# Substitutions in a minibinder against a PAP2 family phosphatase

The target is a phosphatase PAP2 family protein from Bacteroidota.

Target sequence: MRNLNLLFAFLITLNSFSQNAEVRFLKSCNKPNMPIWDKTMEGVSFSVYPAMPLTVGGIWAYGYFNKDHEMMRNGYKSAIAISFANGLSYGLKAAIKRDRPFVTHPNDITQKTHVGPLSFPSGHTTAAFATATALTLSTKKWQFAVPAYAYAGLVGYSRMRLGVHYPSDVLGGMIIGIGSGLLTWQIDKWIRGSKTP

Starting binder: MKEPFRKMMQFLVFMARKTLKNLKNTDNPEEIIINTILTTHFLTQLKQVADDSEGEDHEKFEKIFKKLTKEHIETVIKKAKQ

Predicted structure:
Amino acid sequence: MRNLNLLFAFLITLNSFSQNAEVRFLKSCNKPNMPIWDKTMEGVSFSVYPAMPLTVGGIWAYGYFNKDHEMMRNGYKSAIAISFANGLSYGLKAAIKRDRPFVTHPNDITQKTHVGPLSFPSGHTTAAFATATALTLSTKKWQFAVPAYAYAGLVGYSRMRLGVHYPSDVLGGMIIGIGSGLLTWQIDKWIRGSKTP
Amino acid sequence: MKEPFRKMMQFLVFMARKTLKNLKNTDNPEEIIINTILTTHFLTQLKQVADDSEGEDHEKFEKIFKKLTKEHIETVIKKAKQ
Repeated sequence: MRNLNLLFAFLITLNSFSQNAEVRFLKSCNKPNMPIWDKTMEGVSFSVYPAMPLTVGGIWAYGYFNKDHEMMRNGYKSAIAISFANGLSYGLKAAIKRDRPFVTHPNDITQKTHVGPLSFPSGHTTAAFATATALTLSTKKWQFAVPAYAYAGLVGYSRMRLGVHYPSDVLGGMIIGIGSGLLTWQIDKWIRGSKTP
Repeated sequence: MKEPFRKMMQFLVFMARKTLKNLKNTDNPEEIIINTILTTHFLTQLKQVADDSEGEDHEKFEKIFKKLTKEHIETVIKKAKQ
């Protein structure tokens, strides 16, 4: 009993320290108020919504007009990957019910955009990284991968700048987004017999 | 930033309805799979955008999302029994 109580106290202390460091990092991203920069970051966050159908549709259309059936299939796989990532993000929000940073730390973090109540994981970050991963796996070219992941990173940063997500929410979204893309492509390999050149 | 959100939700509703209609009207297994994927894709995006929208737009598109999602699930179940 004494050793278990000491373990619980140690784990609680580590969790509390990690949360304080996380909030300090978020504060450094969130402050000071910079109206033009903050408005730009709001635009960056919003841009993920058209980016998803444009990426899926663009991959598919490129395949269609070039009679590249594998690229058309990549369009469908991209839709699956992004939908699974978004669905998992939504389910985790509902299950975990984490309060947003500006709710629990109102004196340190300023809310700079409108959001719903559930913090973990970051839905924008999930969508951005799932989209970037799907585009990368579809094209297999660094000329698409590097800008796509830079964009996704900027989307993740924008959520912290706007004060609406913890760094761990952003990290969780990144993992879910990338993982969903990788899983989708791996499952397709298994379905098709895993034969690669 | 109300106008871009509304336009995005209108587009997603249009696309979700179109792909759901396609799903209802086909017995081709490939088309069933494709339109199920696409309708799910557009509905998950609609939910995300609606959750970030405010006021009357939030309430309107949340109601549409719930209606289309129920309809989509019912349609998928019906197609799976074929």

All structures and binding changes here are computed predictions, unconfirmed by measurement.

## Step 1: glutamine 48 to histidine, glutamate 54 to lysine

Binder Gln48, in helix 2, hydrogen-bonds with target Tyr49 and Asn86, while loop residue Glu54 touches target His114. What happens when they become histidine and lysine?

Prediction: The pair is expected to weaken binding, so the starting design remains the parent, the best design so far. His48 touches target Tyr49 and Gly123 but loses the hydrogen bonds; Lys54 still meets His114. A rigid ring may fit less well than a flexible chain, though the charge reversal could also be responsible.

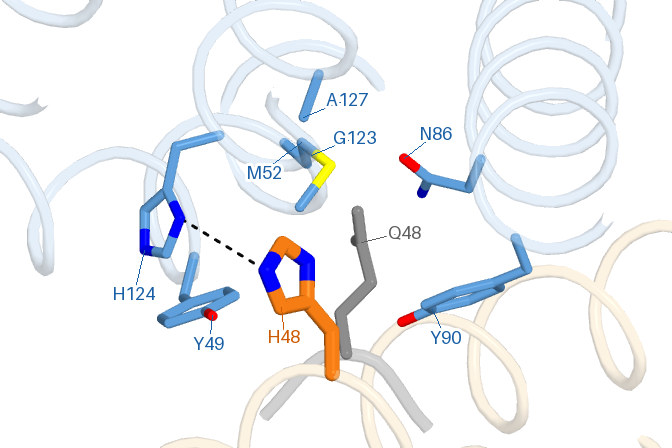
Glutamine 48 to histidine near target Tyr49, Asn86 and Gly123, with the old side chain gray, the new one orange and target residues blue. These views use one predicted model apiece and draw its polar contacts as dashes; some don't hold up in repeat predictions, and the text doesn't count them.

## Step 2: lysine 47 to leucine

Binder Lys47, in helix 2, lies against target Tyr90. How does leucine compare?

Prediction: This design is expected to be a stronger binder and becomes the parent. Leu47 keeps the contact, and binder Phe5 now reaches target Tyr49. An uncharged, hydrophobic side chain probably suits the ring of Tyr90 better.

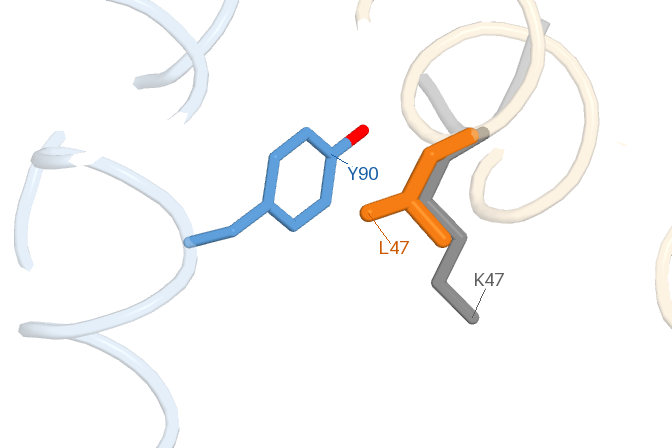
Lysine 47 to leucine beside target Tyr90.

## Step 3: methionine 8 to glutamate, glutamate 54 to aspartate

Binder Met8, in helix 1, nestles against target Tyr49, Pro50 and Pro53, and Glu54 touches target His114. What do glutamate and aspartate do in their places?

Prediction: Together they are predicted to destabilize the complex greatly and are dropped. The binder can no longer be placed reliably. A charge against a nonpolar patch is a plausible cause, but neither substitution is tested alone.

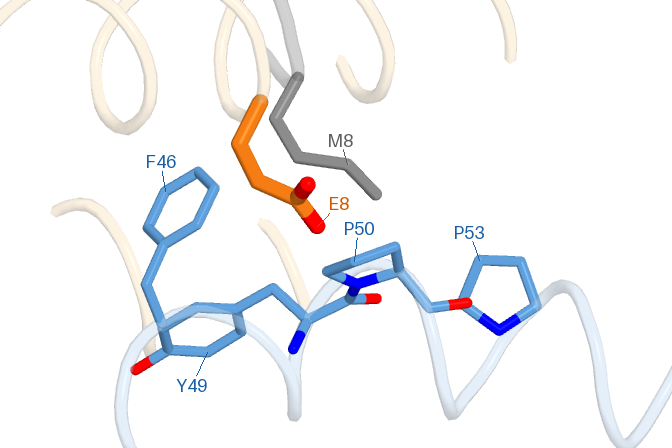
Methionine 8 to glutamate near target Tyr49, Pro50 and Pro53.

## Step 4: glutamine 45 to glutamate, glutamate 54 to leucine

Binder Gln45, in helix 2, rests on target Met52, and Glu54 on target His114. Does it matter if they become glutamate and leucine?

Prediction: Affinity is expected to stay about the same, and the parent stands. The new residues keep those contacts, although hydrogen bonds from binder His41 to target Ala79 and binder Ser53 to target His114 disappear. The substitutions may each be tolerated, or may offset one another.

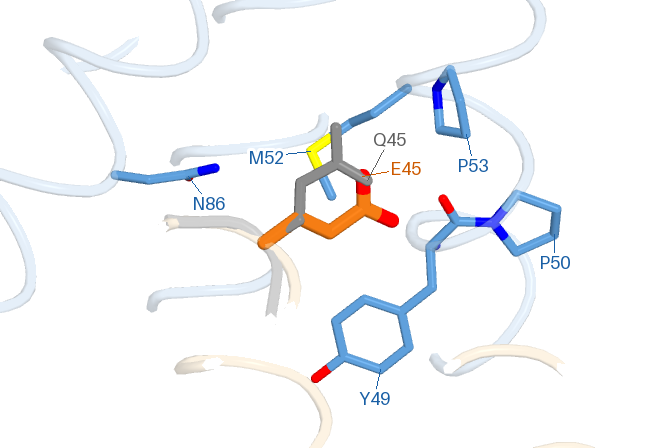
Glutamine 45 to glutamate near target Met52 and Pro53.

## Step 5: histidine 41 to leucine, glutamine 48 to tyrosine

In the parent's helix 2, His41 touches target Ala79 and Ile82 and hydrogen-bonds to Ser83 and the Ala79 backbone. Binder Gln48 touches target Tyr49 and bonds to the Gly123 backbone. How do leucine and tyrosine fare?

Prediction: The combination is expected to hurt badly and is discarded. No dependable bound arrangement emerges. Leucine cannot make histidine's side-chain hydrogen bonds, and tyrosine may crowd its site; either could account for the result.

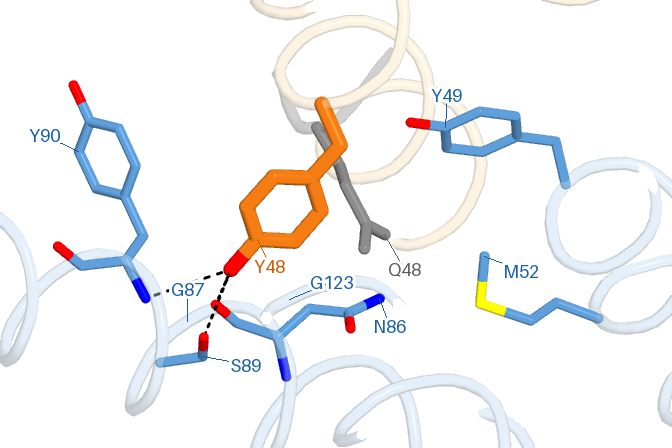
Glutamine 48 to tyrosine near target Tyr49, Asn86 and Gly123.

## Step 6: aspartate 52 to valine

Binder Asp52, at the end of helix 2, hydrogen-bonds to target Tyr49 and His124. What follows from placing valine here?

Prediction: Valine is expected to reduce affinity sharply, so Asp52 stays. Val52 only grazes the target. Binder Met8 gains target Phe46, but Met8 and Phe11 lose target Pro53, and Gln48 stops leaning on target Tyr49. The carboxylate's hydrogen bonds probably help seat the wider interface.

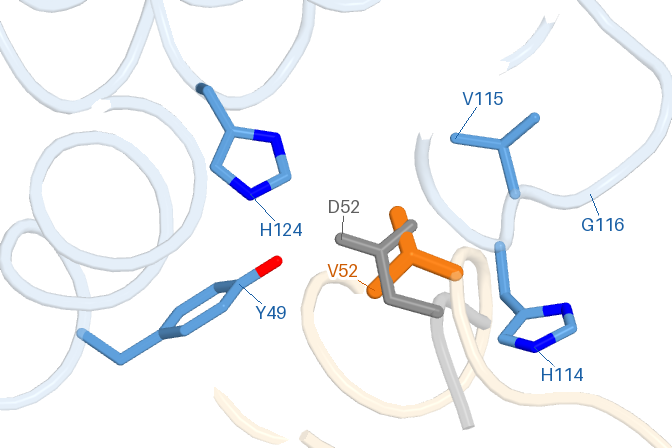
Aspartate 52 to valine near target Tyr49, His114 and His124.

## Step 7: aspartate 52 to leucine

Leucine branches at the same carbon as aspartate. What happens when it replaces binder Asp52, the partner of target Tyr49 and His124?

Prediction: The result is expected to be a far weaker binder and is set aside. Its position on the target is uncertain. A similar shape apparently cannot make up for missing hydrogen-bond acceptors.

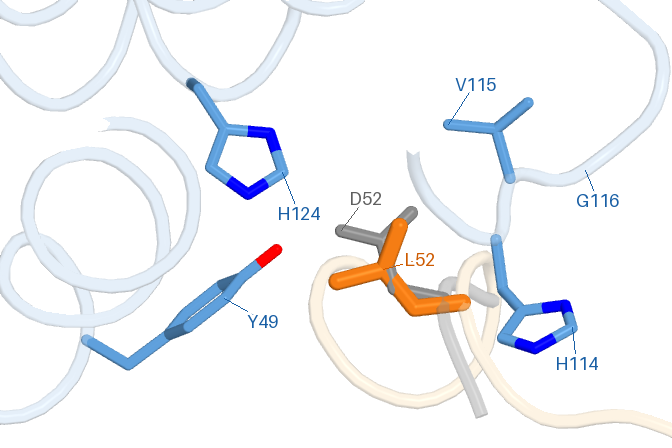
Aspartate 52 to leucine near target Tyr49 and His124.

## Step 8: phenylalanine 5 to tyrosine

Binder Phe5, in helix 1, contacts target Phe46 and Tyr49. What does adding a hydroxyl do?

Prediction: Tyrosine is predicted to strengthen binding and joins Leu47 in the parent. Tyr5 stays on target Phe46, leaves Tyr49 and shows no new hydrogen bond to the target, so the contacts do not explain the gain.

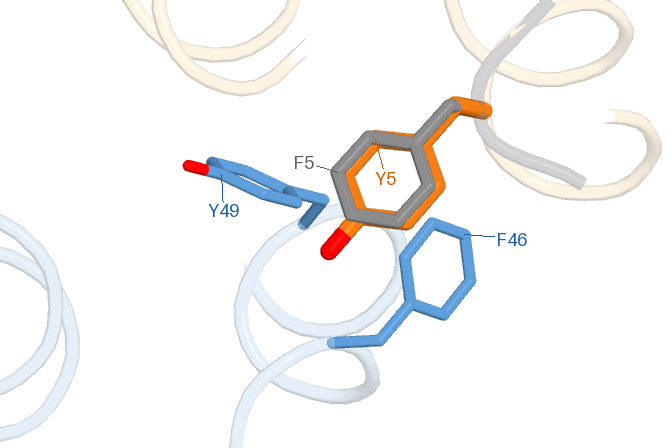
Phenylalanine 5 to tyrosine beside target Phe46 and Tyr49.

## Step 9: leucine 47 to phenylalanine

Binder Leu47 sits against target Tyr90. How does an aromatic ring compare?

Prediction: Little change in affinity is expected, and Leu47 is retained. Phe47 also meets Tyr90, while binder Met1 loses target Glu42 and Phe46. The site seems to accept either hydrophobic shape.

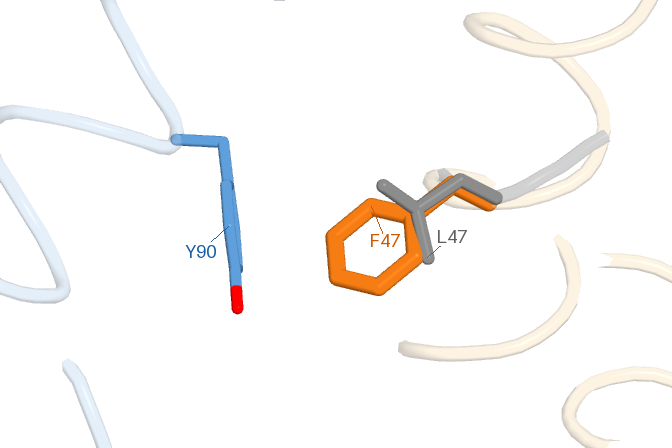
Leucine 47 to phenylalanine beside target Tyr90.

## Step 10: glutamine 45 to isoleucine, glutamate 62 to methionine

Binder Gln45 touches target Met52, whereas Glu62, in helix 3, has no lasting target contact. What if both become nonpolar?

Prediction: The pair is expected to enhance affinity, and both pass into the parent. Ile45 reaches target Met52 and Pro53, while Met62 makes no steady contact. Binder Thr44 gains target Ser83; binder His41 gains target Met52 and now bonds to Ser83 through the backbone. Better hydrophobic packing by Ile45 is a likely reason, but a contribution from Met62 cannot be excluded.

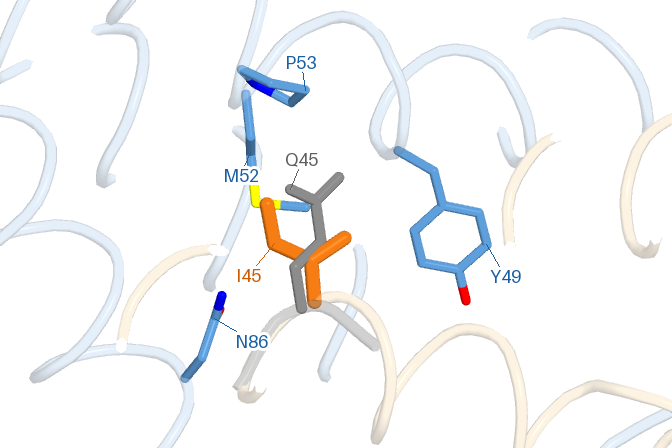
Glutamine 45 to isoleucine near target Met52 and Pro53.

## Step 11: lysine 7 to isoleucine

Binder Lys7, in helix 1, has no persistent partner on the target. Does isoleucine make a difference?

Prediction: Binding is predicted to be essentially unchanged, and the parent keeps lysine. Ile7 finds no partner either, which probably explains the indifference.

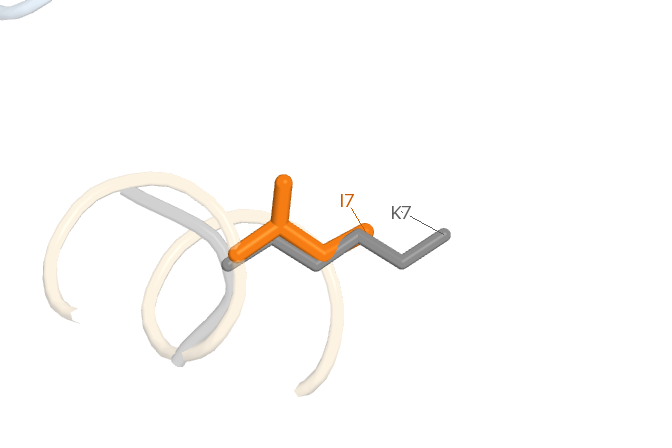
Lysine 7 to isoleucine, with no target residue close enough to draw.

## Step 12: aspartate 52 to phenylalanine

Binder Asp52 hydrogen-bonds to aromatic residues, target Tyr49 and His124. How does phenylalanine fare among them?

Prediction: It is predicted to destabilize the complex severely and is not kept. Phe52 touches target Val115 and His124, but aspartate's hydrogen bonds vanish. Binder Gln48 also loses its packing with target Tyr49, and binder Ser53 its bond to target His114. Nonpolar contact seems a poor exchange for this polar network.

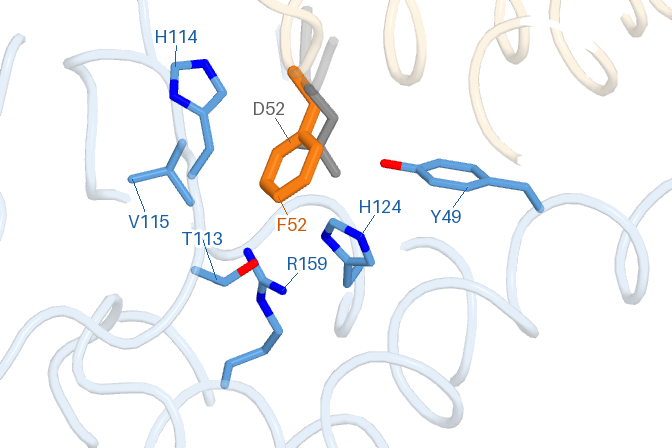
Aspartate 52 to phenylalanine near target Tyr49, Val115 and His124.

## Step 13: threonine 40 to asparagine, isoleucine 45 to tyrosine

In binder helix 2, Thr40 just brushes target Ser83, and Ile45 lies on target Met52 and Pro53. What do asparagine and tyrosine bring?

Prediction: This design is expected to be a much weaker binder, so the parent stands. Asn40 remains marginal, while Tyr45 keeps isoleucine's contacts and adds target Tyr49, hydrogen-bonding to its backbone. Among other shifts, binder Met8 loses target Phe46 and binder His41 loses target Met52. The large ring may displace its neighbors, though Asn40 could share the blame.

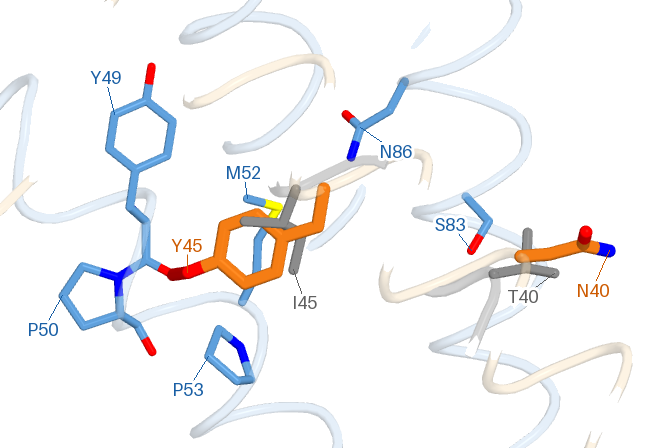
Isoleucine 45 to tyrosine and threonine 40 to asparagine near target Tyr49, Met52, Pro53 and Ser83.

## Step 14: threonine 44 to lysine

Binder Thr44, in helix 2, abuts target Ser83. What is the effect of a longer, charged side chain?

Prediction: Lysine is expected to hurt, and threonine stays. Lys44 touches target Ser83 and Gly87, but binder His41 loses its backbone hydrogen bond to Ser83. The added length or charge may disturb the helix's close approach.

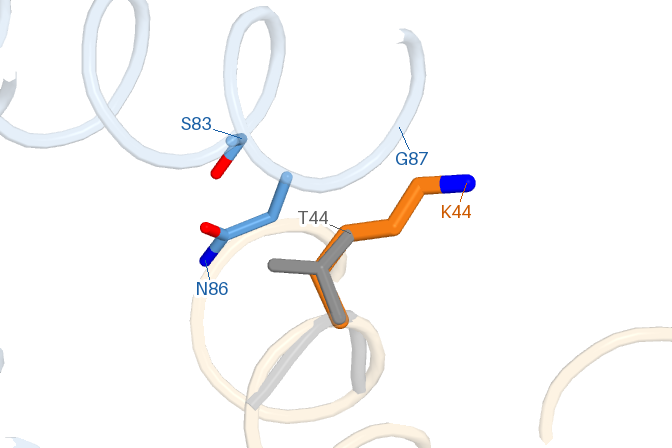
Threonine 44 to lysine near target Ser83, Asn86 and Gly87.

## Step 15: proline 4 to alanine

Binder Pro4, in helix 1, leans on target Phe46. How does alanine compare?

Prediction: Expected affinity is about the same, and Pro4 remains. Ala4 still reaches Phe46, suggesting that a small nonpolar group suffices. Binder Gln48's packing with target Tyr49 and binder Ser53's bond to target His114 lapse without evident cost.

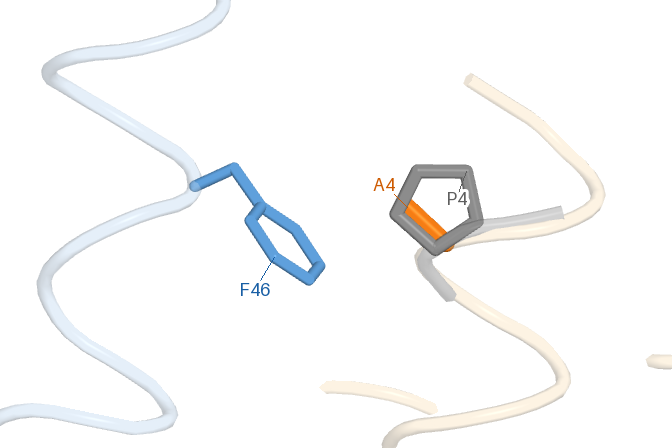
Proline 4 to alanine beside target Phe46.

## Step 16: glutamine 48 to methionine

Binder Gln48 touches and hydrogen-bonds with target Tyr49 and Asn86. What happens with a flexible, nonpolar replacement?

Prediction: Methionine is predicted to leave binding much as it is, so the parent is unchanged. Met48 contacts target Tyr49, Met52, Asn86 and Gly123 without hydrogen bonds, and binder His41 and Ser53 lose their backbone bonds to the target. Broader packing may compensate.

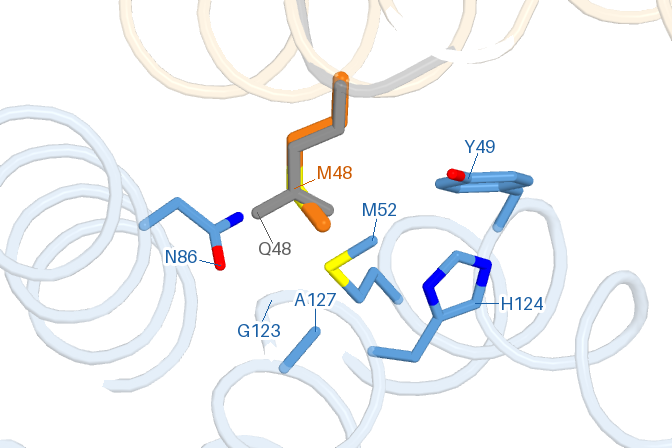
Glutamine 48 to methionine near target Tyr49, Met52, Asn86 and Gly123.

## Step 17: asparagine 28 to aspartate

Binder Asn28 lies in a loop with no steady target contact. Does a negative charge here matter?

Prediction: The substitution is expected neither to help nor to hurt, and is not adopted. Asp28 likewise stays out of the interface, the probable reason. A backbone hydrogen bond to target His114 passes from binder Ser53 to Asp52.

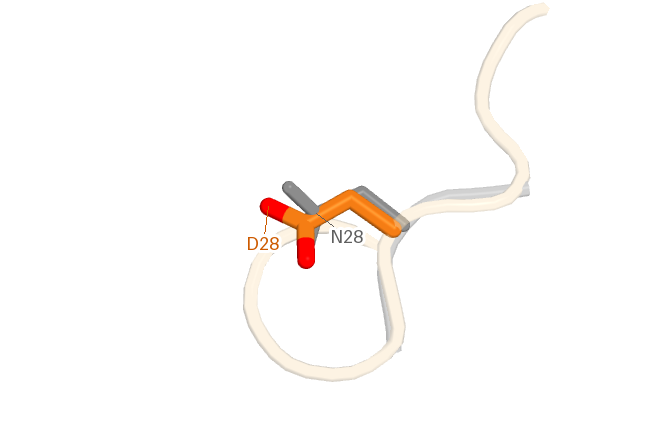
Asparagine 28 to aspartate, with no target residue near enough to show.

## The final design

The best design is the parent formed in step 10, which is expected to be a far stronger binder than the start. It carries lysine 47 to leucine, phenylalanine 5 to tyrosine, glutamine 45 to isoleucine and glutamate 62 to methionine.

Final binder: MKEPYRKMMQFLVFMARKTLKNLKNTDNPEEIIINTILTTHFLTILLQVADDSEGEDHEKFMKIFKKLTKEHIETVIKKAKQ

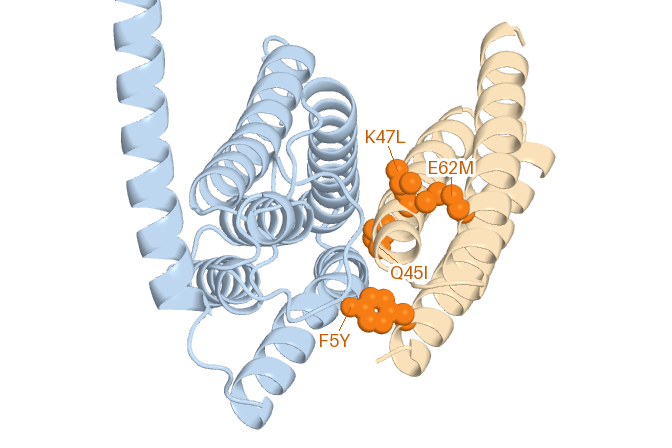
The final complex, with the target pale blue, the binder pale orange and side chains that differ from the start as orange spheres.

## What this target wants from a binder

The predictions most clearly favor aspartate at binder position 52, hydrogen-bonded to target Tyr49 and His124. Elsewhere in helix 2, they favor leucine or phenylalanine at 47 against target Tyr90, and isoleucine at 45 against target Met52 and Pro53, although that gain comes paired with Met62. Position 48 appears to suit a flexible glutamine or methionine, and His41 and Thr44 are worth keeping beside target Ser83. In helix 1, the predictions favor tyrosine at 5 on target Phe46 and retaining Met8 against target Tyr49 and Pro50, while position 4 accepts proline or alanine.

They disfavor hydrophobic replacements for Asp52 and lysine at 44. Glutamate at 8, leucine at 41, tyrosine at 45 and rings at 48 are also suspect, though each is seen only alongside another substitution. The changes tried at binder positions 7 and 28, outside the interface, bring no predicted benefit.